# Editing a minibinder against a STAS/SEC14 domain protein

The target was a STAS/SEC14 domain-containing protein from Hymenobacter, possibly just one domain of it. Its site combined helices, strands and loops, presenting hydrophobic side chains alongside polar groups and exposed backbone.

Target sequence: MCSDELEYIREVPGLKVSYDQTNQWLYADWYGEHTPESSAVACQLMLEVAQERRCAKILNDNSNITHSTARITDVGWQWMRDIYASGVYYFVWVSPTSAMDEQMRENALRSSGRPFVVTFPDLASACSWLLRQVVSKEQVGE

The binder had 69 residues in three helices, with the first helix supplying most of the interface.

Starting binder sequence: SEEEQIAMAQYTFMAFFLMHNAGLALKNGDKKVTKDIKEQLLKLREIGKKLPDSLKDVKKGVEMTIDAL

A model of the two together, with the target as the first chain:
Amino acid sequence: MCSDELEYIREVPGLKVSYDQTNQWLYADWYGEHTPESSAVACQLMLEVAQERRCAKILNDNSNITHSTARITDVGWQWMRDIYASGVYYFVWVSPTSAMDEQMRENALRSSGRPFVVTFPDLASACSWLLRQVVSKEQVGE
Amino acid sequence: SEEEQIAMAQYTFMAFFLMHNAGLALKNGDKKVTKDIKEQLLKLREIGKKLPDSLKDVKKGVEMTIDAL
Repeated sequence: MCSDELEYIREVPGLKVSYDQTNQWLYADWYGEHTPESSAVACQLMLEVAQERRCAKILNDNSNITHSTARITDVGWQWMRDIYASGVYYFVWVSPTSAMDEQMRENALRSSGRPFVVTFPDLASACSWLLRQVVSKEQVGE
Repeated sequence: SEEEQIAMAQYTFMAFFLMHNAGLALKNGDKKVTKDIKEQLLKLREIGKKLPDSLKDVKKGVEMTIDAL
């Protein structure tokens, strides 16, 4: 792993959220099977932790998901706005099953919004990139 | 504008969500799930038409995923 010092925070079925003390970011370990209902509960947990901890960085790991029927919902659209309002500036997906190739992902890094939402096929690449990101006063907002 | 950048992040998040789930559903051979994901991607395509061309690589990823389903 990128860090050996994960502080357990909270868990719901299918998602364990920890704080990486060395790197000072939230690690979201999604695992197992997900439904629209369990995904909604898990997303709410992530938001609550983000609001409590005010971390600028989230490492969102989907590599341990085995099955999902989760859907995009109106709550999901509002969720990203709420995540940004909580102080999150970098939201990094670990997603081994994405269709995007390396060149497409690199090109997309230059066009990310608020927050930056980026993807990597593996945890090591995601960690290396996220370590190098700097949070500025303008990014914290008002 | 800040609202446009928030909308870009929302779209990108949803695109990555659906791309991941599509790949997983294809790996699992779950045709009911792939059909449902394709329907959602078609709706996301329409949303993407209203967003800047700077998202062209994410939009291409959405199209490639639709074509695979």

All structures and effects on binding were computed, and none was measured. Below, three-letter residue names belong to the target unless marked as the binder's.

## Helices 1 and 2 along the site

The first candidate changed phenylalanine 16 to valine and leucine 24 to isoleucine. The phenylalanine had rested against Trp93, Met100 and the Val117–Thr119 strand, and the leucine against the Ile65–His67 loop. Applied to the starting design, the pair was predicted to disfavor binding. Valine reached only Trp93 and isoleucine lost Thr66, so thinner packing was the likely cause.

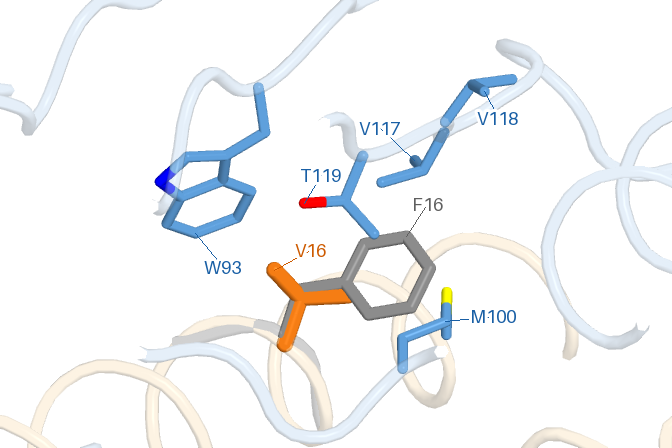
Phenylalanine 16 to valine near Trp93, Met100 and Val117, with the old side chain gray, the new one orange and target residues blue. Here and below, any dashes link polar atoms that lie close in one sampled model; the discussion ignores those that don't recur across predictions.

Next came alanine 9 to glutamine and glutamine 40 to glutamate. The alanine had touched Arg114 and Pro115, while the glutamine, on helix 2, had touched Arg71 and hydrogen-bonded to the Ile72 backbone. The computed outcome was a large loss. Position 9 gained a bond to the Arg114 backbone, but binder Gln5 lost its own, and the glutamate found no steady partner. Crowding at position 9 and the missing hydrogen-bond donor at position 40 may both have mattered.

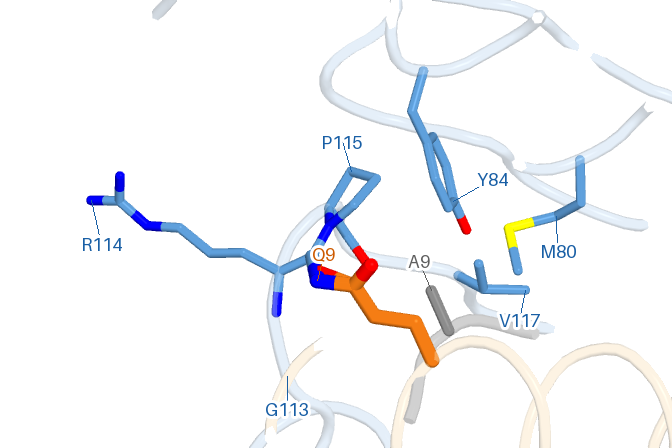
Alanine 9 to glutamine beside Gly113, Arg114 and Pro115.

## The target helices around Asn107 and Arg81

Serine 54 to threonine was paired with aspartate 57 to asparagine. The serine, in a loop, had bonded through its backbone to Ser111, and the aspartate, on helix 3, had touched Met104 and Asn107. Predicted affinity stayed about where it was. Threonine only grazed Ser111 and asparagine kept just Asn107, suggesting that the weakened contacts contributed little.

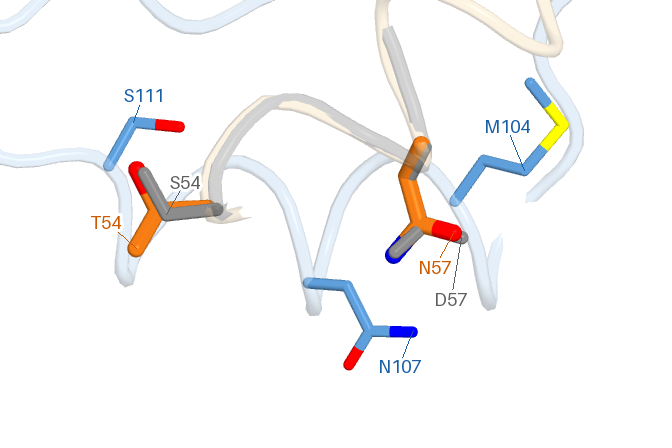
Aspartate 57 to asparagine and serine 54 to threonine near Met104, Asn107 and Ser111.

Another candidate changed isoleucine 6 to valine, beside Arg81, and aspartate 57 to glutamate, beside Met104 and Asn107. The prediction flagged little change in affinity, so the starting design remained in place. Valine added Tyr84 and glutamate traded Met104 for Ala108, apparently an even exchange.

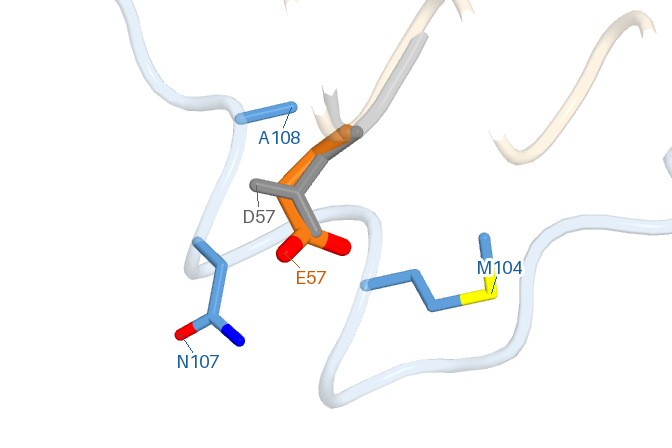
Aspartate 57 to glutamate near Met104, Asn107 and Ala108.

Isoleucine 6 to leucine came with methionine 64 to lysine, replacing residues that had touched Arg81 and Met104, respectively. This variant was expected to gain affinity and became the best design so far. Leucine reached Met80 as well as Arg81, and lysine, on helix 3, hydrogen-bonded to the Ala99 backbone. Either the added hydrophobic contact or the new polar anchor could explain the gain.

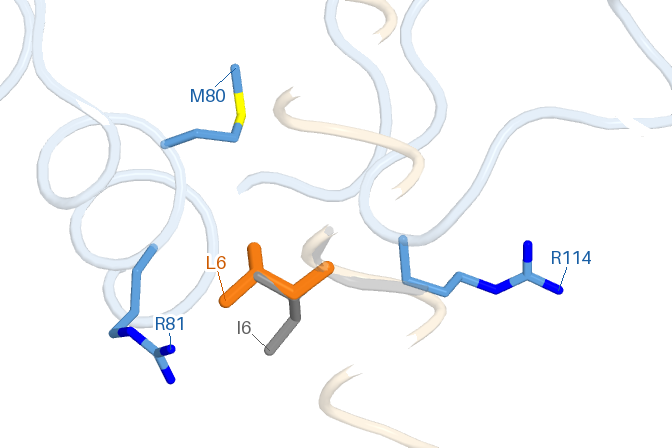
Isoleucine 6 to leucine beside Met80, Arg81 and Arg114.

## The loop from Ile65 to Ile72

With both edits carried forward, the next candidate changed alanine 9 to serine and leucine 24 to phenylalanine. The old residues had lain against Gly113–Pro115 and Ile65–His67. The pair was predicted to disfavor binding. Serine bonded to the Arg114 and Pro115 backbones and phenylalanine added Ser68, but binder Asn28 lost its bond to Thr66. These mixed changes did not clearly explain the loss.

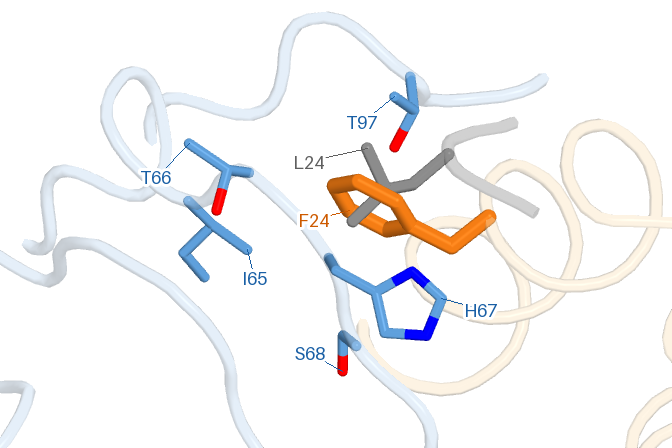
Leucine 24 to phenylalanine beside Ile65, Thr66, His67 and Ser68.

Glutamine 40 to asparagine was combined with lysine 60 to aspartate. The glutamine had engaged Arg71 and Ile72, whereas the lysine had only brushed Met104. Against the best design so far, the computed outcome was a loss. Aspartate remained marginal, and asparagine, one carbon shorter than glutamine, probably could not reach far enough to bond to Ile72.

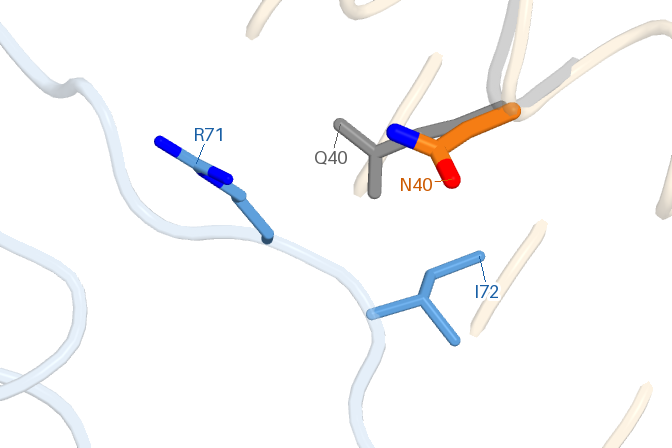
Glutamine 40 to asparagine beside Arg71 and Ile72.

## The Trp93 surface and its surroundings

The next edits were glutamine 5 to leucine and phenylalanine 13 to serine. The glutamine had touched Gly113 and Arg114, and the phenylalanine had sat among Trp79, Met80, Phe91 and Trp93. Predicted affinity rose, making this the best design so far. Leucine added Ser112 and kept the backbone bond to Arg114, while serine touched only Trp93. Further along, binder His20 gained Pro96 and binder Leu24 bonded through its backbone to Thr97. The helix may have settled differently without the bulky ring, though neither edit could be credited alone.

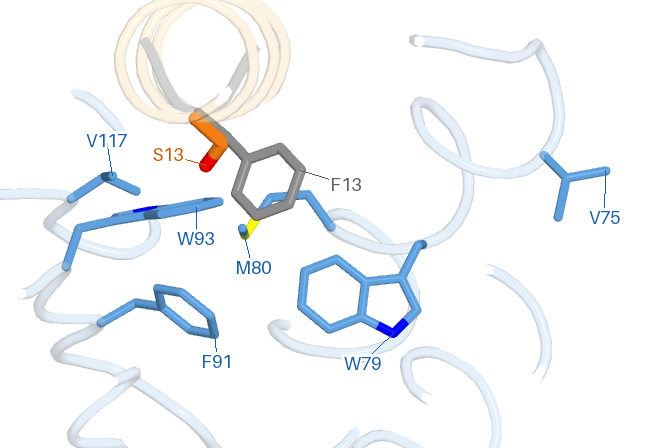
Phenylalanine 13 to serine among Trp79, Met80, Phe91 and Trp93.

On that design, serine 13 to aspartate was tried with asparagine 21 to serine. The old residues had touched Trp93 and bonded to Ser68, respectively. The prediction flagged a large affinity loss, and the binder could not be placed reliably. Burying a charge among hydrophobic side chains was a plausible cause.

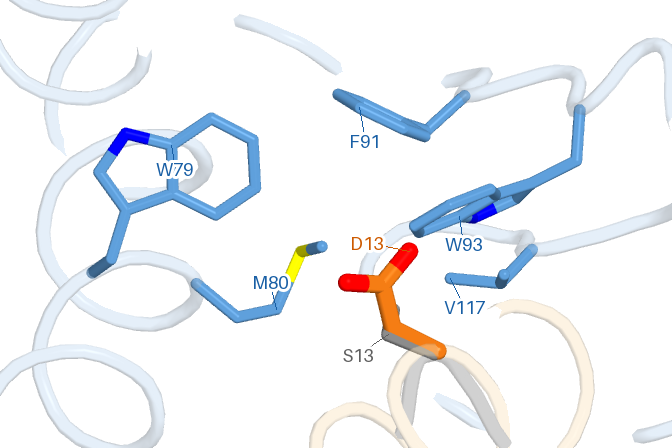
Serine 13 to aspartate, overlaid on the earlier pose, near Trp79, Phe91 and Trp93.

Aspartate 36 to serine accompanied lysine 64 to arginine. The aspartate, on helix 2, had formed a salt bridge with Arg71, and the lysine had engaged Ala99 and Met104. This variant was expected to lose much affinity, and no dependable complex emerged. Serine could not supply the negative charge, and arginine's broad tip may have fitted poorly at Ala99.

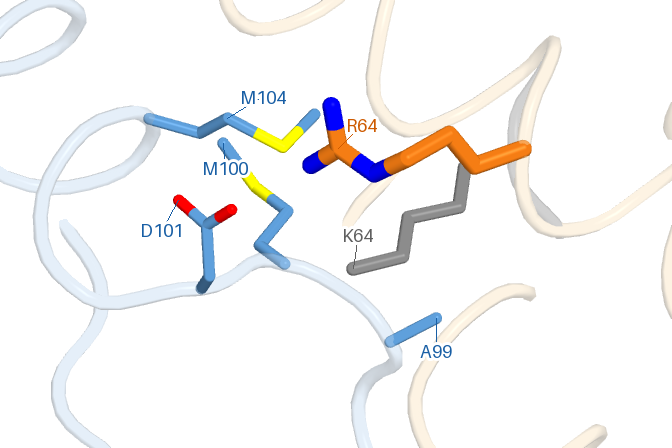
Lysine 64 to arginine, overlaid on the earlier pose, near Ala99 and Met104.

Alanine 9 to histidine, beside Arg114 and Pro115, was joined by phenylalanine 16 to tyrosine, against Trp93, Met100 and Val117–Thr119. Together they were predicted to strongly disfavor binding. The binder's position was uncertain, but both edits put extra bulk and polarity where space may have been tight.

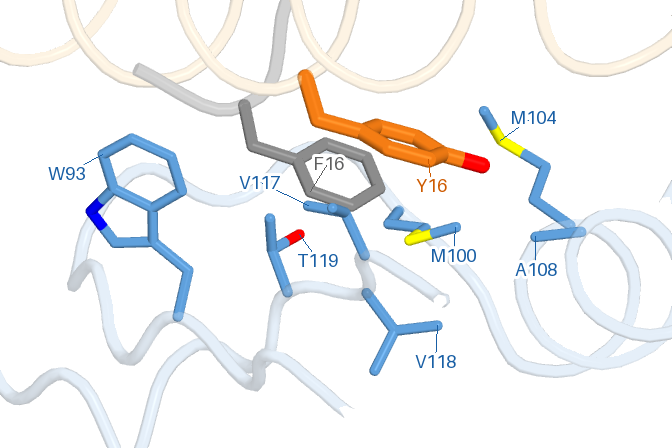
Phenylalanine 16 to tyrosine near Trp93, Met100 and Val117.

Another candidate changed threonine 12 to tyrosine and methionine 14 to aspartate. The threonine had touched Val117, and the methionine Ile72 and Trp77. The computed outcome was a large loss, with no trustworthy arrangement to inspect. A carboxylate probably suited that hydrophobic patch badly, and tyrosine may have crowded the strand.

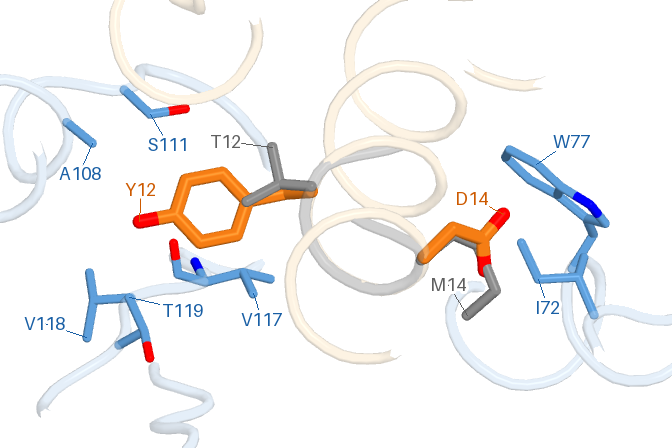
Threonine 12 to tyrosine and methionine 14 to aspartate, overlaid on the earlier pose, near Ile72, Trp77 and Val117.

## Around Thr97 and the flanking loops

Methionine 14 to tyrosine, again at Ile72 and Trp77, came with glycine 23 to alanine, where glycine had scarcely reached Thr97. Predicted affinity fell. Tyrosine bonded to the Gly76 and Trp77 backbones and alanine met Thr97, but binder His20 lost its bonds to Thr97. The added methyl group may have disturbed that network.

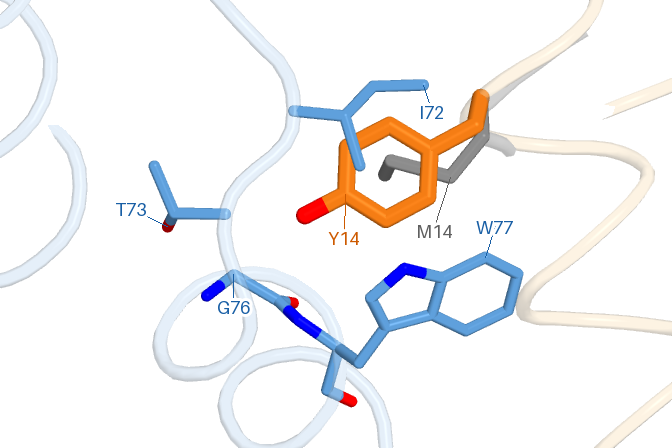
Methionine 14 to tyrosine beside Ile72, Gly76 and Trp77.

Leucine 6 to alanine was paired with leucine 24 to phenylalanine. The first leucine had touched Met80 and Arg81, and the second Ile65–His67 and Thr97. The prediction flagged a large affinity loss and left the binding geometry unresolved. Less packing at one end of helix 1 and more bulk at the other might have unseated it.

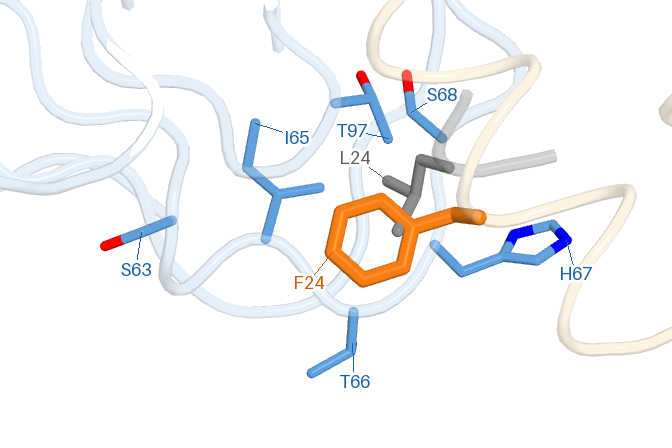
Leucine 24 to phenylalanine near Ile65, His67 and Thr97.

Next were methionine 19 to leucine and histidine 20 to tyrosine. The methionine had touched Ser98 and Met100, while the histidine had hydrogen-bonded to Asn62 and Thr97. This variant was expected to lose substantial affinity. Leucine shifted to Met104, and tyrosine lay against Trp93 and Ser95 without those bonds, suggesting that its larger ring could not bridge the two loops.

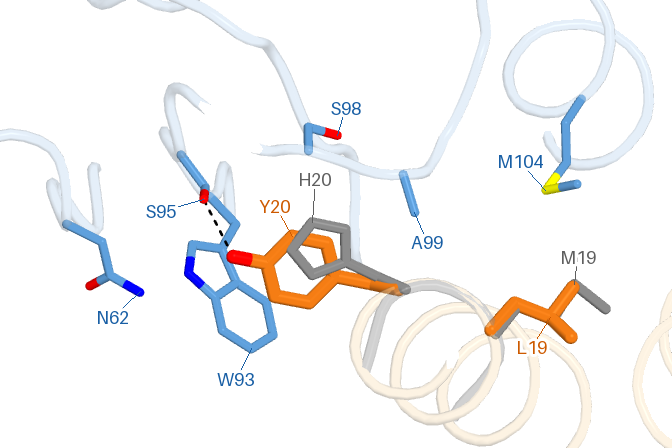
Histidine 20 to tyrosine and methionine 19 to leucine near Asn62, Trp93, Ser95 and Met104, with the old binder overlaid on the new pose.

Leucine 24 to isoleucine, at Ile65–His67, was combined with aspartate 36 to arginine, at the Arg71 salt bridge. Applied to the best design so far, they were predicted to strongly disfavor binding. No credible placement resulted, and repulsion between the two arginines was a likely contributor.

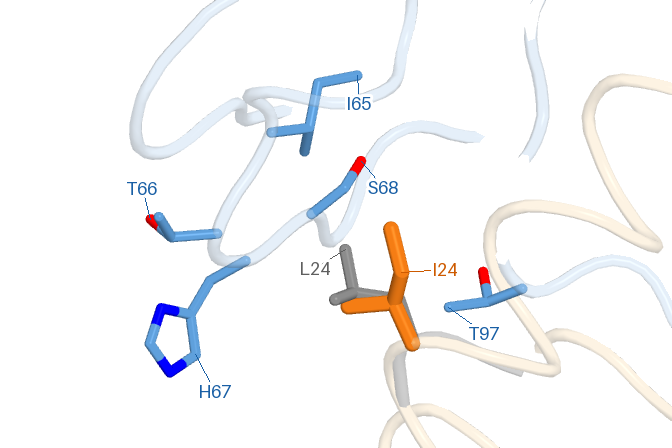
Leucine 24 to isoleucine, overlaid on the earlier pose, near Ile65, Thr66 and His67.

Phenylalanine 16 to tyrosine returned alongside methionine 19 to alanine. Both old residues had touched Met100, among other partners. The computed outcome was a loss. Tyrosine kept the ring's contacts, while alanine lost Ser98 and gained a backbone bond to Ala99. Binder His20 lost its bond to Asn62 and binder Leu24 its bond to Thr97, so the cost may have arisen at these neighboring loops.

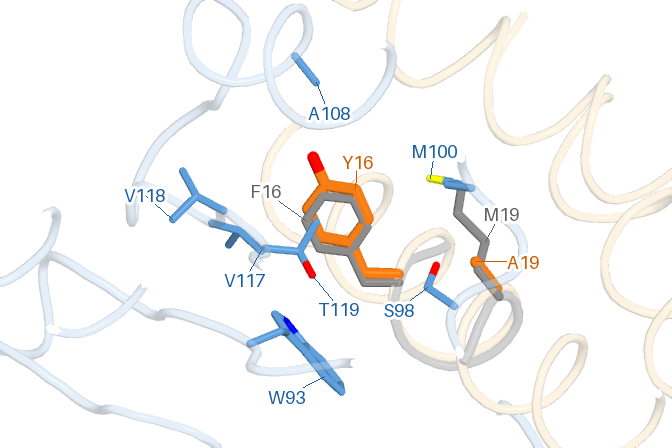
Phenylalanine 16 to tyrosine and methionine 19 to alanine near Trp93, Ser98 and Met100.

Asparagine 28 to leucine came with lysine 60 to tryptophan. The asparagine had bonded to the Thr66 backbone and touched His67, while the lysine had only skimmed Met104. Predicted affinity fell sharply, and the complex could not be modelled with confidence. Leucine's inability to make that bond, or tryptophan's bulk, could have been responsible.

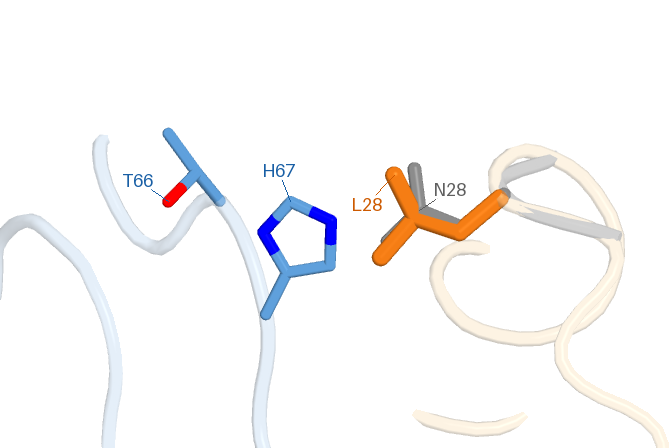
Asparagine 28 to leucine, overlaid on the earlier pose, beside Thr66 and His67.

Leucine 5 to isoleucine was tried with glutamine 40 to valine. The leucine had lain along Ser112–Arg114, and the glutamine had engaged Arg71 and Ile72. This variant was expected to lose much affinity, and its contacts were too uncertain to read. Valine presumably forfeited the Ile72 bond, and both new side chains branch near the backbone, which tends to destabilize helices.

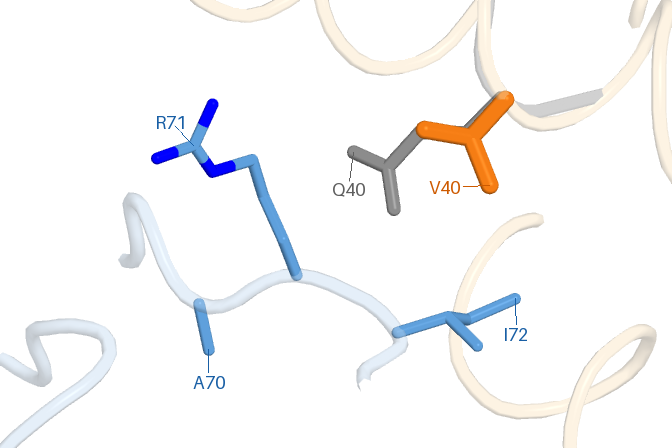
Glutamine 40 to valine, overlaid on the earlier pose, near Ala70, Arg71 and Ile72.

## The whole interface

The best design overall carried glutamine 5 to leucine, isoleucine 6 to leucine, phenylalanine 13 to serine and methionine 64 to lysine. It was predicted to bind far better than the start, with a confidently modelled interface.

Final binder sequence: SEEELLAMAQYTSMAFFLMHNAGLALKNGDKKVTKDIKEQLLKLREIGKKLPDSLKDVKKGVEKTIDAL

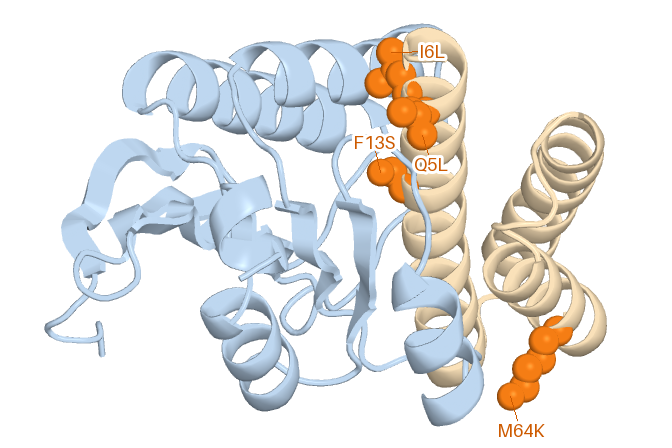
The final complex, with the target pale blue, the binder pale orange and side chains that differ from the start as orange spheres.

Because edits came in pairs, preferences at single positions remained inferences. Along binder helix 1, the predictions favored leucines at 5, 6 and 24, methionines at 14 and 19, and phenylalanine at 16 against the target's strands. Between these, they favored small residues: alanine at 9 and serine at 13.

They also favored polar groups with the reach to engage the target's loops: binder His20 for Asn62 and Thr97, binder Asn28 for Thr66, binder Asp36 for Arg71, binder Gln40 for Ile72 and binder Lys64 for Ala99. Binder positions 54 and 57 tolerated conservative edits. The predictions argued against negative charge at binder positions 13 and 14, added bulk at 9 and 20, loss of the acid at 36, and replacing the glutamine at 40.